The target is an MmcQ/YjbR family DNA-binding protein from Mycetocola.

Target sequence: MSTLDHAQYAHWDAVACALPGADATYPFGPDARVFRVLGKMFGMISEARSPLWLTLKVDPVRGDLLCRDFPAITPGYHMNKRHWITVVLDESVPPDLIEDLIVEAHERAAAGLTRADRIRLAALAGED

Starting antibody Fv, with VH and VL each numbered sequentially: VH: EVTLKESGPALVKPTQTLTLTCTFSGFKLSKPLTLVGWIRQPPGKALEWLANIRHSVSKFYNPSLKNRLTISKDTSKNQVVLTMTNMDPVDTATYYCARVYLLVIDVWGQGTMVTVSS VL: DIQMTQSPSSLSASVGDRVTITCLASEDIDSELAWYQQKPGKAPKLLIYAADTLESGVPSRFSGSGSGTDYTLTISSLQPEDFATYYCQQYYSYPWTFGGGTKVEIK

Backbone model:
């Protein structure tokens, strides 16, 4: 990985893994780091790409607008009836937007949790 | 206990700008998975979603009203503010603020009736 | 925009009756659907989310079912306090949209 790729990886991995109930694993082999919230996938870093790709779950309408507005954002893998986007981590997309997209992805995946897991997630998020 | 309360004028003239404040307690907007939203209901009619806001920069608007709506927050005061420009008699409705958790509207304020009339 | 078509628009039923309200989405919403109860002069109250999951404190006579585009709210034994208007709402995609409502009147 390039110096840019190392910095992008470290930053966005930390943001994703800091979210309540989040973890990261390699279910598809060493080049695809998958982020899950209590077992539900919300994102993935494609480590074999340079610049790196960050694929995120997204609201369908928001995803369409993002793809129109940003050359570095394209439609992601079609995993189900929910939309996915891929963000090329080339610094052309504002960091504040990427952070919001990671938070939104985590939220949309968590909305599909069972009642028991929603309760567990609330406890992990704290009551402050 | 989670509560939300809407405040603002009961009567607005056509073309004026409406400003509504939602004051909430029992949660912080900075909590993960949390938004505050606005919904309205014209008398005897169905509910209409207007806007959502979260702690970060993200704001979501009903596109049929996007040019007229602005949502903002003051997290230190536990307040969210909705501004709607160019009011018309068809905008007469009860306006609700609500907590959204995991994309579900789970707690509603009592609502405030706004009448738009000459 | 996802249109939510709710039926019937109104109904009358006796205490103890089984009541069924339907909600049709214009496209698949993956069970991301909520049901609300609204009594006259009051704010809506969440009954059900995720199509079939009962909100805490809601009586067990309320249940939700369905998938894809077709969703149903059922009241297994109607009570006098269930006089209200009921709304479905999808949260699958922005803008969030509500059904037109079903007014339930007790005979």
């Amino acid at each position: 990985m390039s110096t840019l790729d190392h910095a992008q990886y470290a930053h966005w991995d930390a943001v994703a893994c800091a979210l309540p109930g989040a973890d990261a694993t390699y279910p598809f082999g060493p080049d695809a780091r998958v982020f899950r919230v209590l077992g539900k996938m919300f994102g993935m870093i494609s480590e074999a790409r340079s610049p790196l790709w960050l694929t995120l779950k997204v609201d369908p309408v928001r995803g369409d607008l993002l793809c129109r507005d940003f050359p570095a954002i394209t439609p992601g893998y079609h995993m189900n009836k929910r939309h996915w986007i891929t963000v090329v981590l080339d610094e052309s997309v504002p960091p504040d937007l990427i952070e919001d997209l990671i938070v939104e992805a985590h939220e949309r995946a968590a909305a599909g949790l069972t009642r028991a897991d929603r309760i567990r997630l609330a406890a992990l998020a704290g009551e402050d | 206990e989670v509560t939300l309360k809407e405040s603002g004028p009961a009567l607005v003239k056509p073309t004026q700008t409406l400003t509504l404040t939602c004051t909430f307690s029992g949660f912080k907007l900075s909590k993960p998975l949390t938004l505050v939203g606005w919904i309205r209901q014209p008398p005897g009619k169905a509910l209409e979603w207007l806007a959502n806001i979260r702690h970060s920069v993200s704001k979501f608007y009903n596109p049929s009203l996007k040019n007229r709506l602005t949502i903002s927050k003051d997290t230190s005061k536990n307040q969210v503010v909705l501004t709607m420009t160019n009011m018309d008699p068809v905008d007469t409705a009860t306006y609700y603020c609500a907590r959204v958790y995991l994309l579900v509207i789970d707690v509603w304020g009592q609502g405030t009736m706004v009448t738009v009339s000459s | 925009d996802i249109q939510m078509t709710q039926s019937p628009s109104s109904l009358s039923a006796s205490v103890g009756d089984r009541v069924t309200i339907t909600c049709l989405a214009s496209e698949d919403i993956d069970s991301e659907l909520a049901w609300y109860q609204q009594k006259p002069g009051k704010a809506p109250k969440l009954l059900i989310y995720a199509a079939d999951t009962l909100e805490s404190g809601v009586p067990s006579r309320f249940s939700g079912s369905g998938s894809g585009t077709d969703y149903t709210l059922t009241i297994s034994s109607l009570q006098p306090e269930d006089f209200a208007t009921y709304y479905c709402q999808q949260y699958y995609s922005y803008p969030w949209t509500f059904g037109g409502g079903t007014k339930v009147e007790i005979k």

All structures and binding outcomes here are computed predictions, and none has been checked by experiment.

## Mutant 1: VH position 57

VH Val57Ile brings a gain in predicted affinity. The original valine, in CDR-H2, only grazes target Asp100, whereas isoleucine rests against target Asp96. Its extra carbon probably lets it reach a surface that valine falls short of. This mutant becomes the baseline, the best design so far and the one on which further swaps are made.

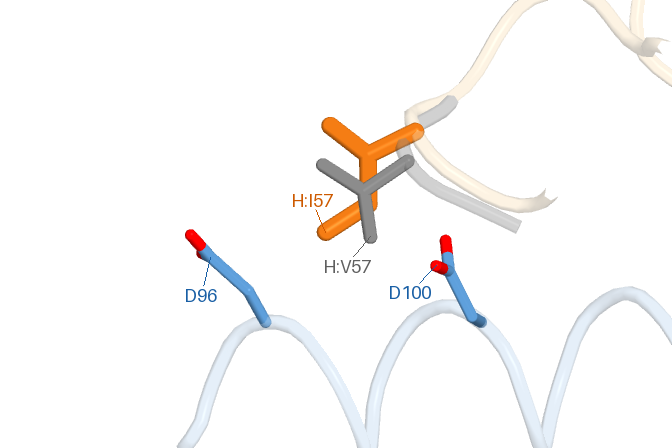
VH Val57Ile beside target Asp96 and Asp100, with the old side chain in gray, the new one in orange and target residues in blue. These views use one predicted model apiece and draw its polar contacts as dashes; the text counts only contacts that most of the models share.

## Mutant 2: CDR-H2 and CDR-L3

The binder with VH Ile57Met, VL Tyr91Ile and VL Tyr92Gly is predicted to be far weaker than the baseline. VH Met57 loses the contact with target Asp96, and neighboring VH Ser58 loses its backbone hydrogen bond to target Asp100. VL Gly92 keeps a backbone hydrogen bond to target Arg108, but gives up the tyrosine's contact with target Pro60 and His83, including a hydrogen bond to the histidine. VL position 91 only brushes target Arg108 either way. The blame cannot be divided among the swaps, and none is kept.

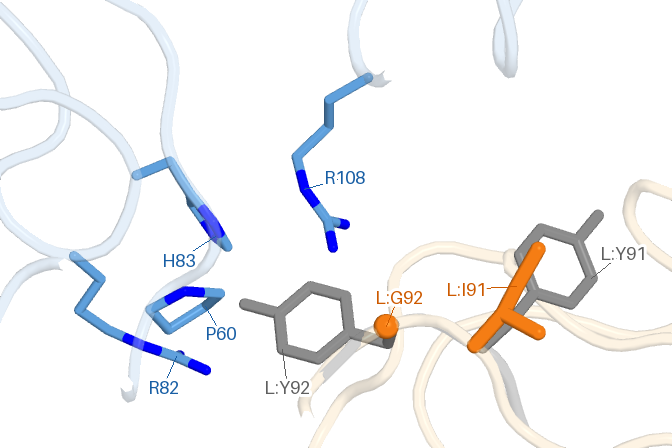
VL Tyr92Gly and Tyr91Ile with target Pro60, Arg82, His83 and Arg108.

## Mutant 3: CDR-H3 and CDR-L3

Against the baseline, the combination of VH Leu102Phe, VH Leu103Ile and VL Ser93Ala likely loses on predicted binding. VH Phe102 trades target Arg118 for Ala125. Where VH Leu103 lies across target Glu107, Arg108 and Ala111, isoleucine retains only Arg108, perhaps because branching nearer the backbone fits this helix less well. VL position 93 stays peripheral. The CDR-H3 swaps are plausible causes, though neither is isolated, and the baseline stands.

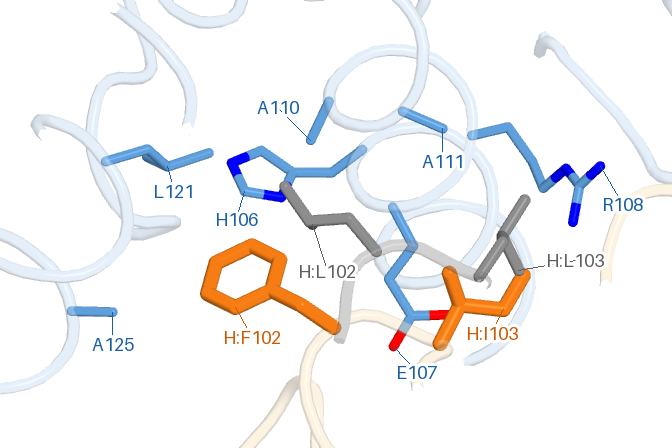
VH Leu102Phe and Leu103Ile with target Glu107, Arg108, Ala110, Ala111, Leu121 and Ala125.

## Mutant 4: CDR-H1 and the VL framework

Computationally, the binder carrying VH Pro32Val, VH Leu33Gly and VL Tyr49Phe binds more favorably than the baseline. VH Val32 keeps the proline's contacts with target Leu19 and Pro20, and VL Phe49 stays against target Arg118. VH Gly33 sheds the leucine's contacts with target Pro20, Leu121 and Ala125.

Elsewhere some packing is lost, but VH Arg54 gains a salt bridge to target Glu104 and VH Ser58 a hydrogen bond to target Arg62. A slimmer, more flexible CDR-H1 may let CDR-H2 settle more closely. All three swaps enter the baseline.

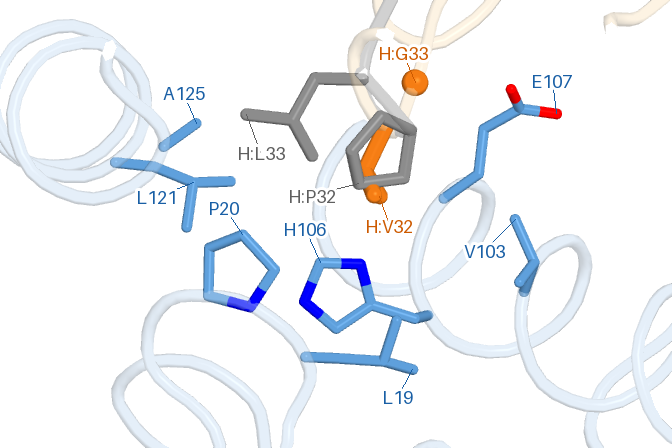
VH Pro32Val and Leu33Gly with target Leu19, Pro20, Glu107, Leu121 and Ala125.

## Mutant 5: VL position 49

VL Phe49Tyr makes for an essentially unchanged binder in the prediction. Both rings lie against target Arg118, so the hydroxyl seems to matter little. Because this swap undoes one part of mutant 4, it suggests that the earlier gain comes from the CDR-H1 pair. The baseline keeps phenylalanine.

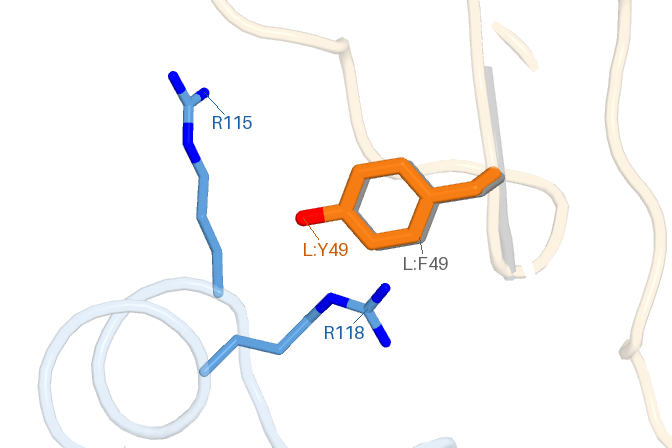
VL Phe49Tyr with target Arg115 and Arg118.

## Mutant 6: VL position 32

VL Glu32Asp leaves predicted affinity about level. The CDR-L1 glutamate forms a salt bridge with target Arg108, which the shorter aspartate scarcely reaches. The bridge apparently adds little, as can happen when pairing two charges only just repays the cost of removing their water. Glutamate stays.

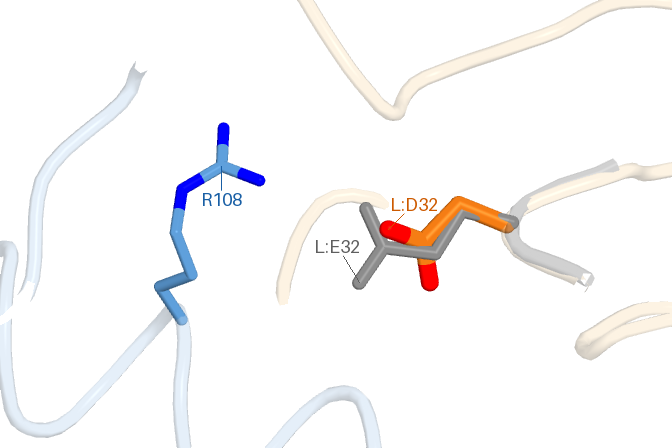
VL Glu32Asp with target Arg108.

## Mutant 7: VH positions 35 and 56

With VH Leu35Gln and VH Ser56Gly, the binder is predicted to be stronger than the baseline. In CDR-H1, leucine hardly meets target Glu107, while glutamine hydrogen-bonds to it, an amide being a natural partner for a carboxylate. VH Leu102 also comes to rest on that glutamate. In CDR-H2, glycine forfeits the serine's hydrogen bond to target Asp100. The new glutamine bond is an appealing explanation, but the glycine's backbone freedom could contribute too. Both swaps are carried forward.

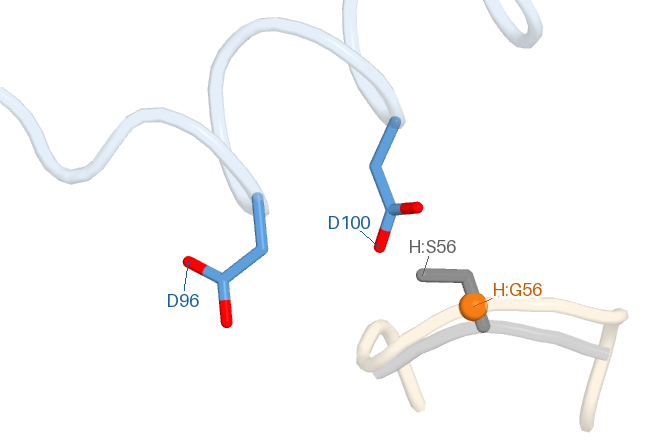
VH Ser56Gly with target Asp96 and Asp100.

## Mutant 8: CDR-H3 and CDR-L2

Together, VH Leu103Asp and VL Thr53Arg likely lose to the baseline on predicted binding, and by a wide margin. The leucine that covers target Glu107, Arg108 and Ala111 gives way to a negative charge close to Glu107. VL position 53 shifts its contact from target Arg115 to Thr114, and VL Glu27 loses its salt bridge to target Arg82. Lost packing and charge repulsion at VH 103 offer the simplest reading, although the arginine may share the blame. Both swaps are dropped.

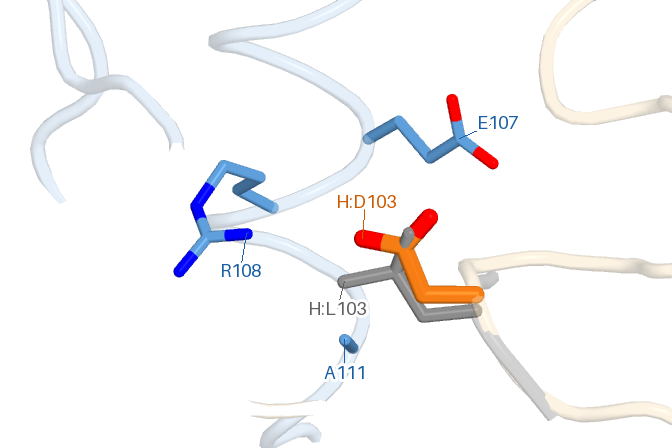
VH Leu103Asp with target Glu107, Arg108 and Ala111.

## Mutant 9: VL positions 55 and 93

In the computation, the binder carrying VL Glu55Trp and VL Ser93Asn binds less favorably than the baseline. The CDR-L2 glutamate skims target Arg115, and tryptophan finds no lasting partner. In CDR-L3, asparagine sits against target Pro60 as serine does, and VL Tyr91 even gains a backbone hydrogen bond to target Arg108. These contacts do not explain the loss. Neither swap is kept.

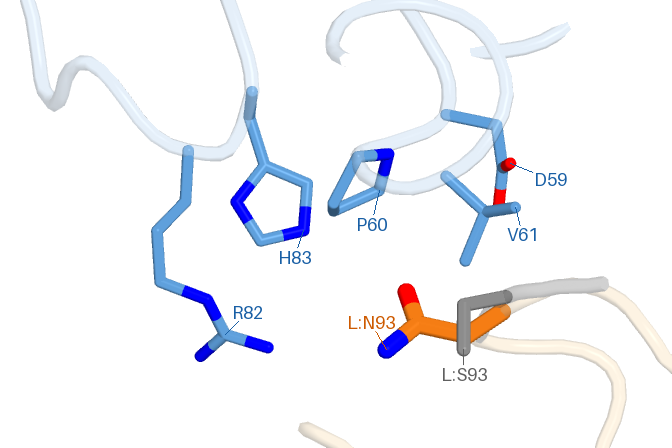
VL Ser93Asn with target Asp59, Pro60, Val61, Arg82 and His83.

## Mutant 10: VH positions 31 and 34

VH Lys31Thr with VH Thr34Val makes for a binder predicted to match the baseline. Shortening the lysine loosens its contact with target Ala125, while VH position 34 remains at the fringe of target Glu107. Neither CDR-H1 side chain appears to carry much of the interface, and the baseline is unchanged.

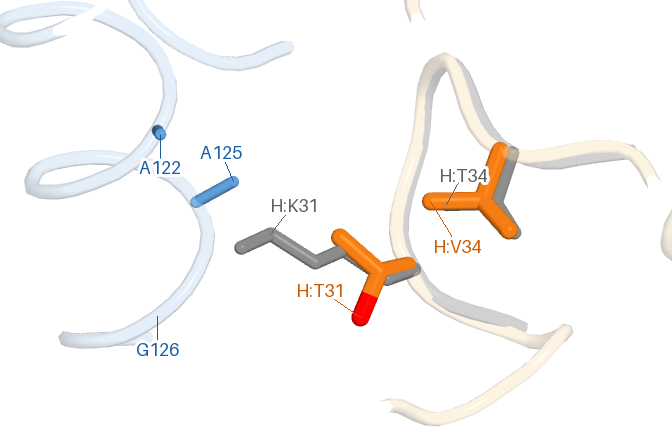
VH Lys31Thr and Thr34Val with target Ala122, Ala125 and Gly126.

## Mutant 11: VH position 33

VH Gly33Lys causes a loss of predicted affinity. Glycine only brushes target Glu107, whereas lysine reaches target Leu19 and Val103. Meanwhile, VH Val32 loses its hold on target Leu19 and Pro20. The long, charged side chain seems to displace a neighbor better suited to this nonpolar patch, so a residue can gain contacts at the expense of its loop. Glycine stays.

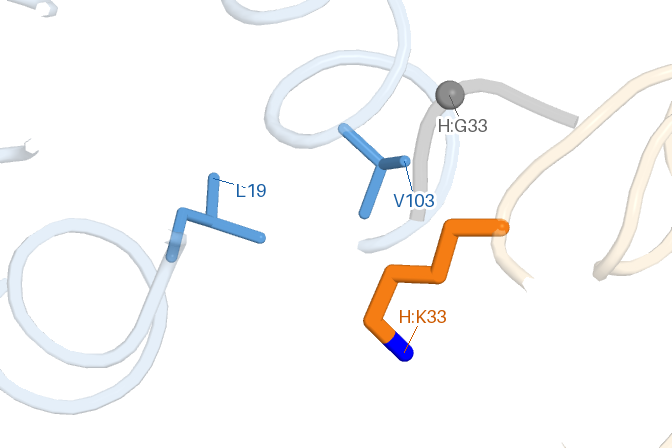
VH Gly33Lys with target Leu19 and Val103, the old binder laid onto the new pose.

## Mutant 12: VL position 92

The binder with VL Tyr92Leu is predicted to be comparable to the baseline. Leucine still leans on target His83 and keeps the backbone hydrogen bond to target Arg108. The tyrosine's contact with target Pro60 and its hydrogen bond to target His83 disappear, so both look dispensable. The swap is not adopted.

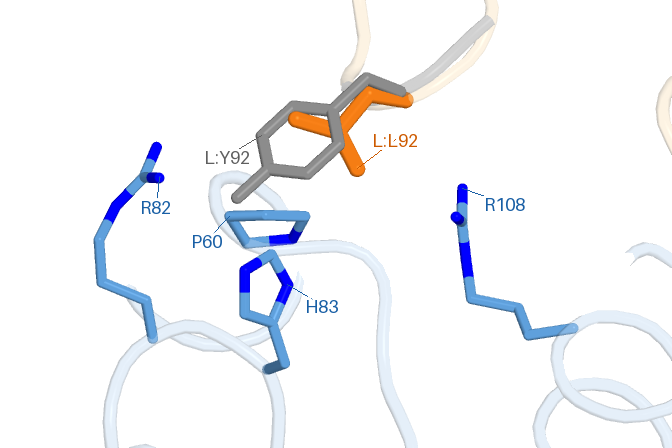
VL Tyr92Leu with target Pro60, Arg82, His83 and Arg108.

## Mutant 13: CDR-H2 and the VL framework

Against the baseline, VH Arg54Lys with VL Phe49Asn likely ties on predicted binding. Arginine forms salt bridges with target Glu104 and Glu107; lysine keeps the latter and still lies against Glu104. Asparagine largely gives up the ring's contact with target Arg118. Either positive side chain may therefore serve this acidic stretch of helix. The baseline stands.

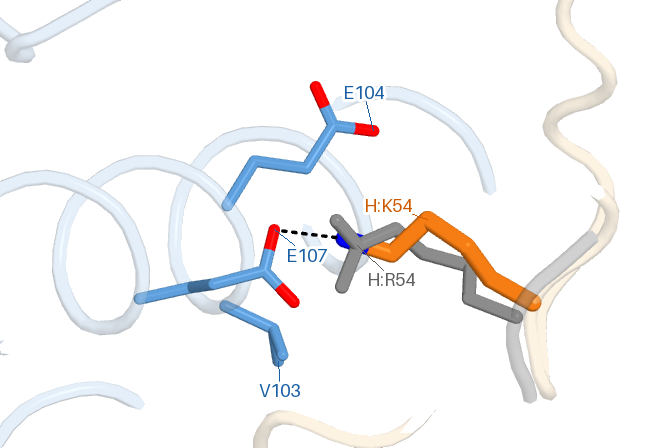
VH Arg54Lys with target Val103, Glu104 and Glu107.

## Mutant 14: VL position 32 again

Computationally, the binder carrying VL Glu32Trp binds about as well as the baseline. The salt bridge to target Arg108 is replaced by ring contacts with target Arg108 and Ala111, while VH Leu102 slips off target Glu107. Read alongside mutant 6, this suggests that the position needs neither the bridge nor a particular size. Glutamate is retained.

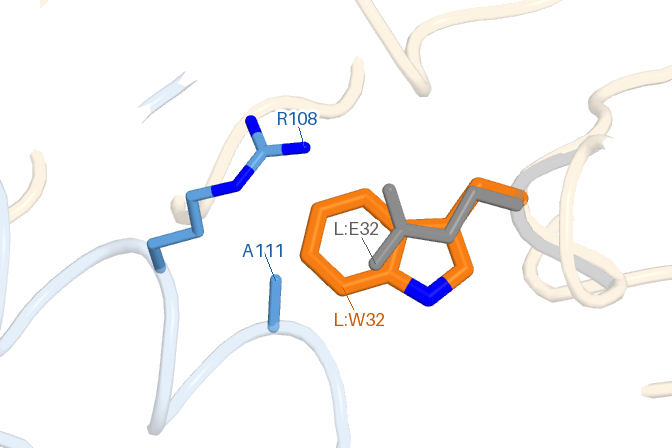
VL Glu32Trp with target Arg108 and Ala111.

## Mutant 15: VH 60 with VL 49 and 92

VH Phe60Gly, VL Phe49Ser and VL Tyr92Leu make for a worse predicted binder. Glycine removes the CDR-H2 ring that lies against target Arg62. Serine exchanges packing against target Arg118 for a hydrogen bond, and VL Leu92 keeps only its backbone bond to target Arg108. Since that leucine is neutral alone and VL position 49 has tolerated other residues, suspicion falls on losing VH Phe60, though the effects could be cumulative. No swap is kept.

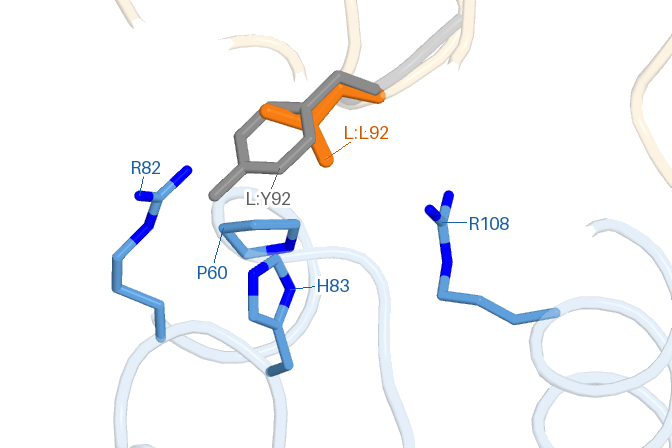
VL Tyr92Leu in this combination, with target Pro60, Arg82, His83 and Arg108.

## Mutant 16: VL positions 27, 49 and 92

The variant with VL Glu27His, VL Phe49Leu and VL Tyr92Ala shows parity in predicted affinity. Histidine loses the CDR-L1 salt bridge to target Arg82, leucine takes over the contact with target Arg118, and alanine preserves just the backbone bond to target Arg108. Removing the VL Tyr92 ring is thus unlikely to explain mutant 2 by itself; glycine's flexibility or the accompanying swaps may matter more. The baseline stays.

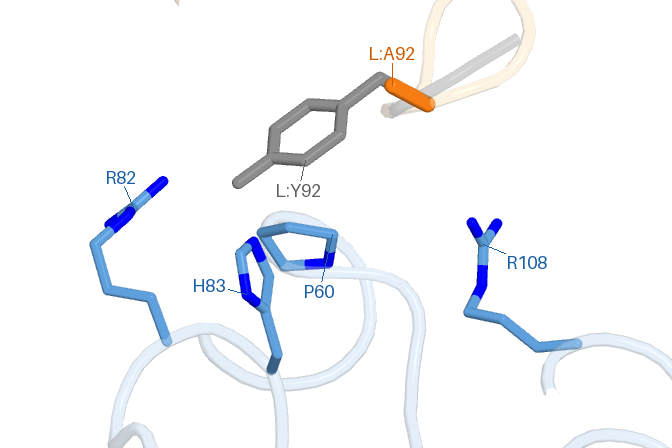
VL Tyr92Ala with target Pro60, Arg82, His83 and Arg108.

## What the predictions favor

The best design is mutant 7, predicted to bind far better than the start. It carries VH Pro32Val, Leu33Gly, Leu35Gln, Ser56Gly and Val57Ile, together with VL Tyr49Phe.

Final sequence: VH: EVTLKESGPALVKPTQTLTLTCTFSGFKLSKVGTQVGWIRQPPGKALEWLANIRHGISKFYNPSLKNRLTISKDTSKNQVVLTMTNMDPVDTATYYCARVYLLVIDVWGQGTMVTVSS VL: DIQMTQSPSSLSASVGDRVTITCLASEDIDSELAWYQQKPGKAPKLLIFAADTLESGVPSRFSGSGSGTDYTLTISSLQPEDFATYYCQQYYSYPWTFGGGTKVEIK

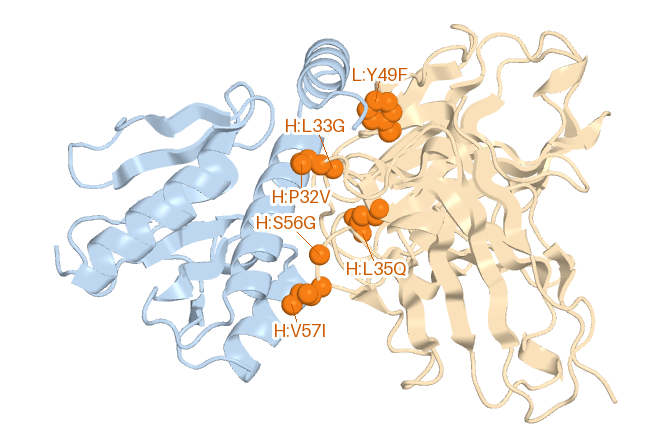
The final complex, with the target in pale blue, the binder in pale orange and side chains that differ from the start as orange spheres.

The predictions favor a binder whose VH follows the target's acidic helical face from Asp96 to Glu107. That means a positive side chain at VH 54, hydrogen-bonding groups at VH 35 and 58, and isoleucine at VH 57. They also favor leucines at VH 102 and 103 against the surface around target Ala110 and Ala111, and probably a ring at VH 60 against target Arg62. In CDR-H1, glycine at VH 33 goes well with a nonpolar VH 32 on target Leu19 and Pro20. Several of these preferences rest on combined swaps, and that for VH Ser58 on contacts alone.

VL appears more forgiving: positions 27, 32, 49 and 92 accept quite different side chains, with VL 92 holding target Arg108 through its backbone. The changes to avoid are those that accompany predicted losses, chiefly a negative charge at VH 103 beside target Glu107, lysine at VH 33, reshaping the CDR-H3 leucine pair, and giving up the contacts at VH 57 or 60.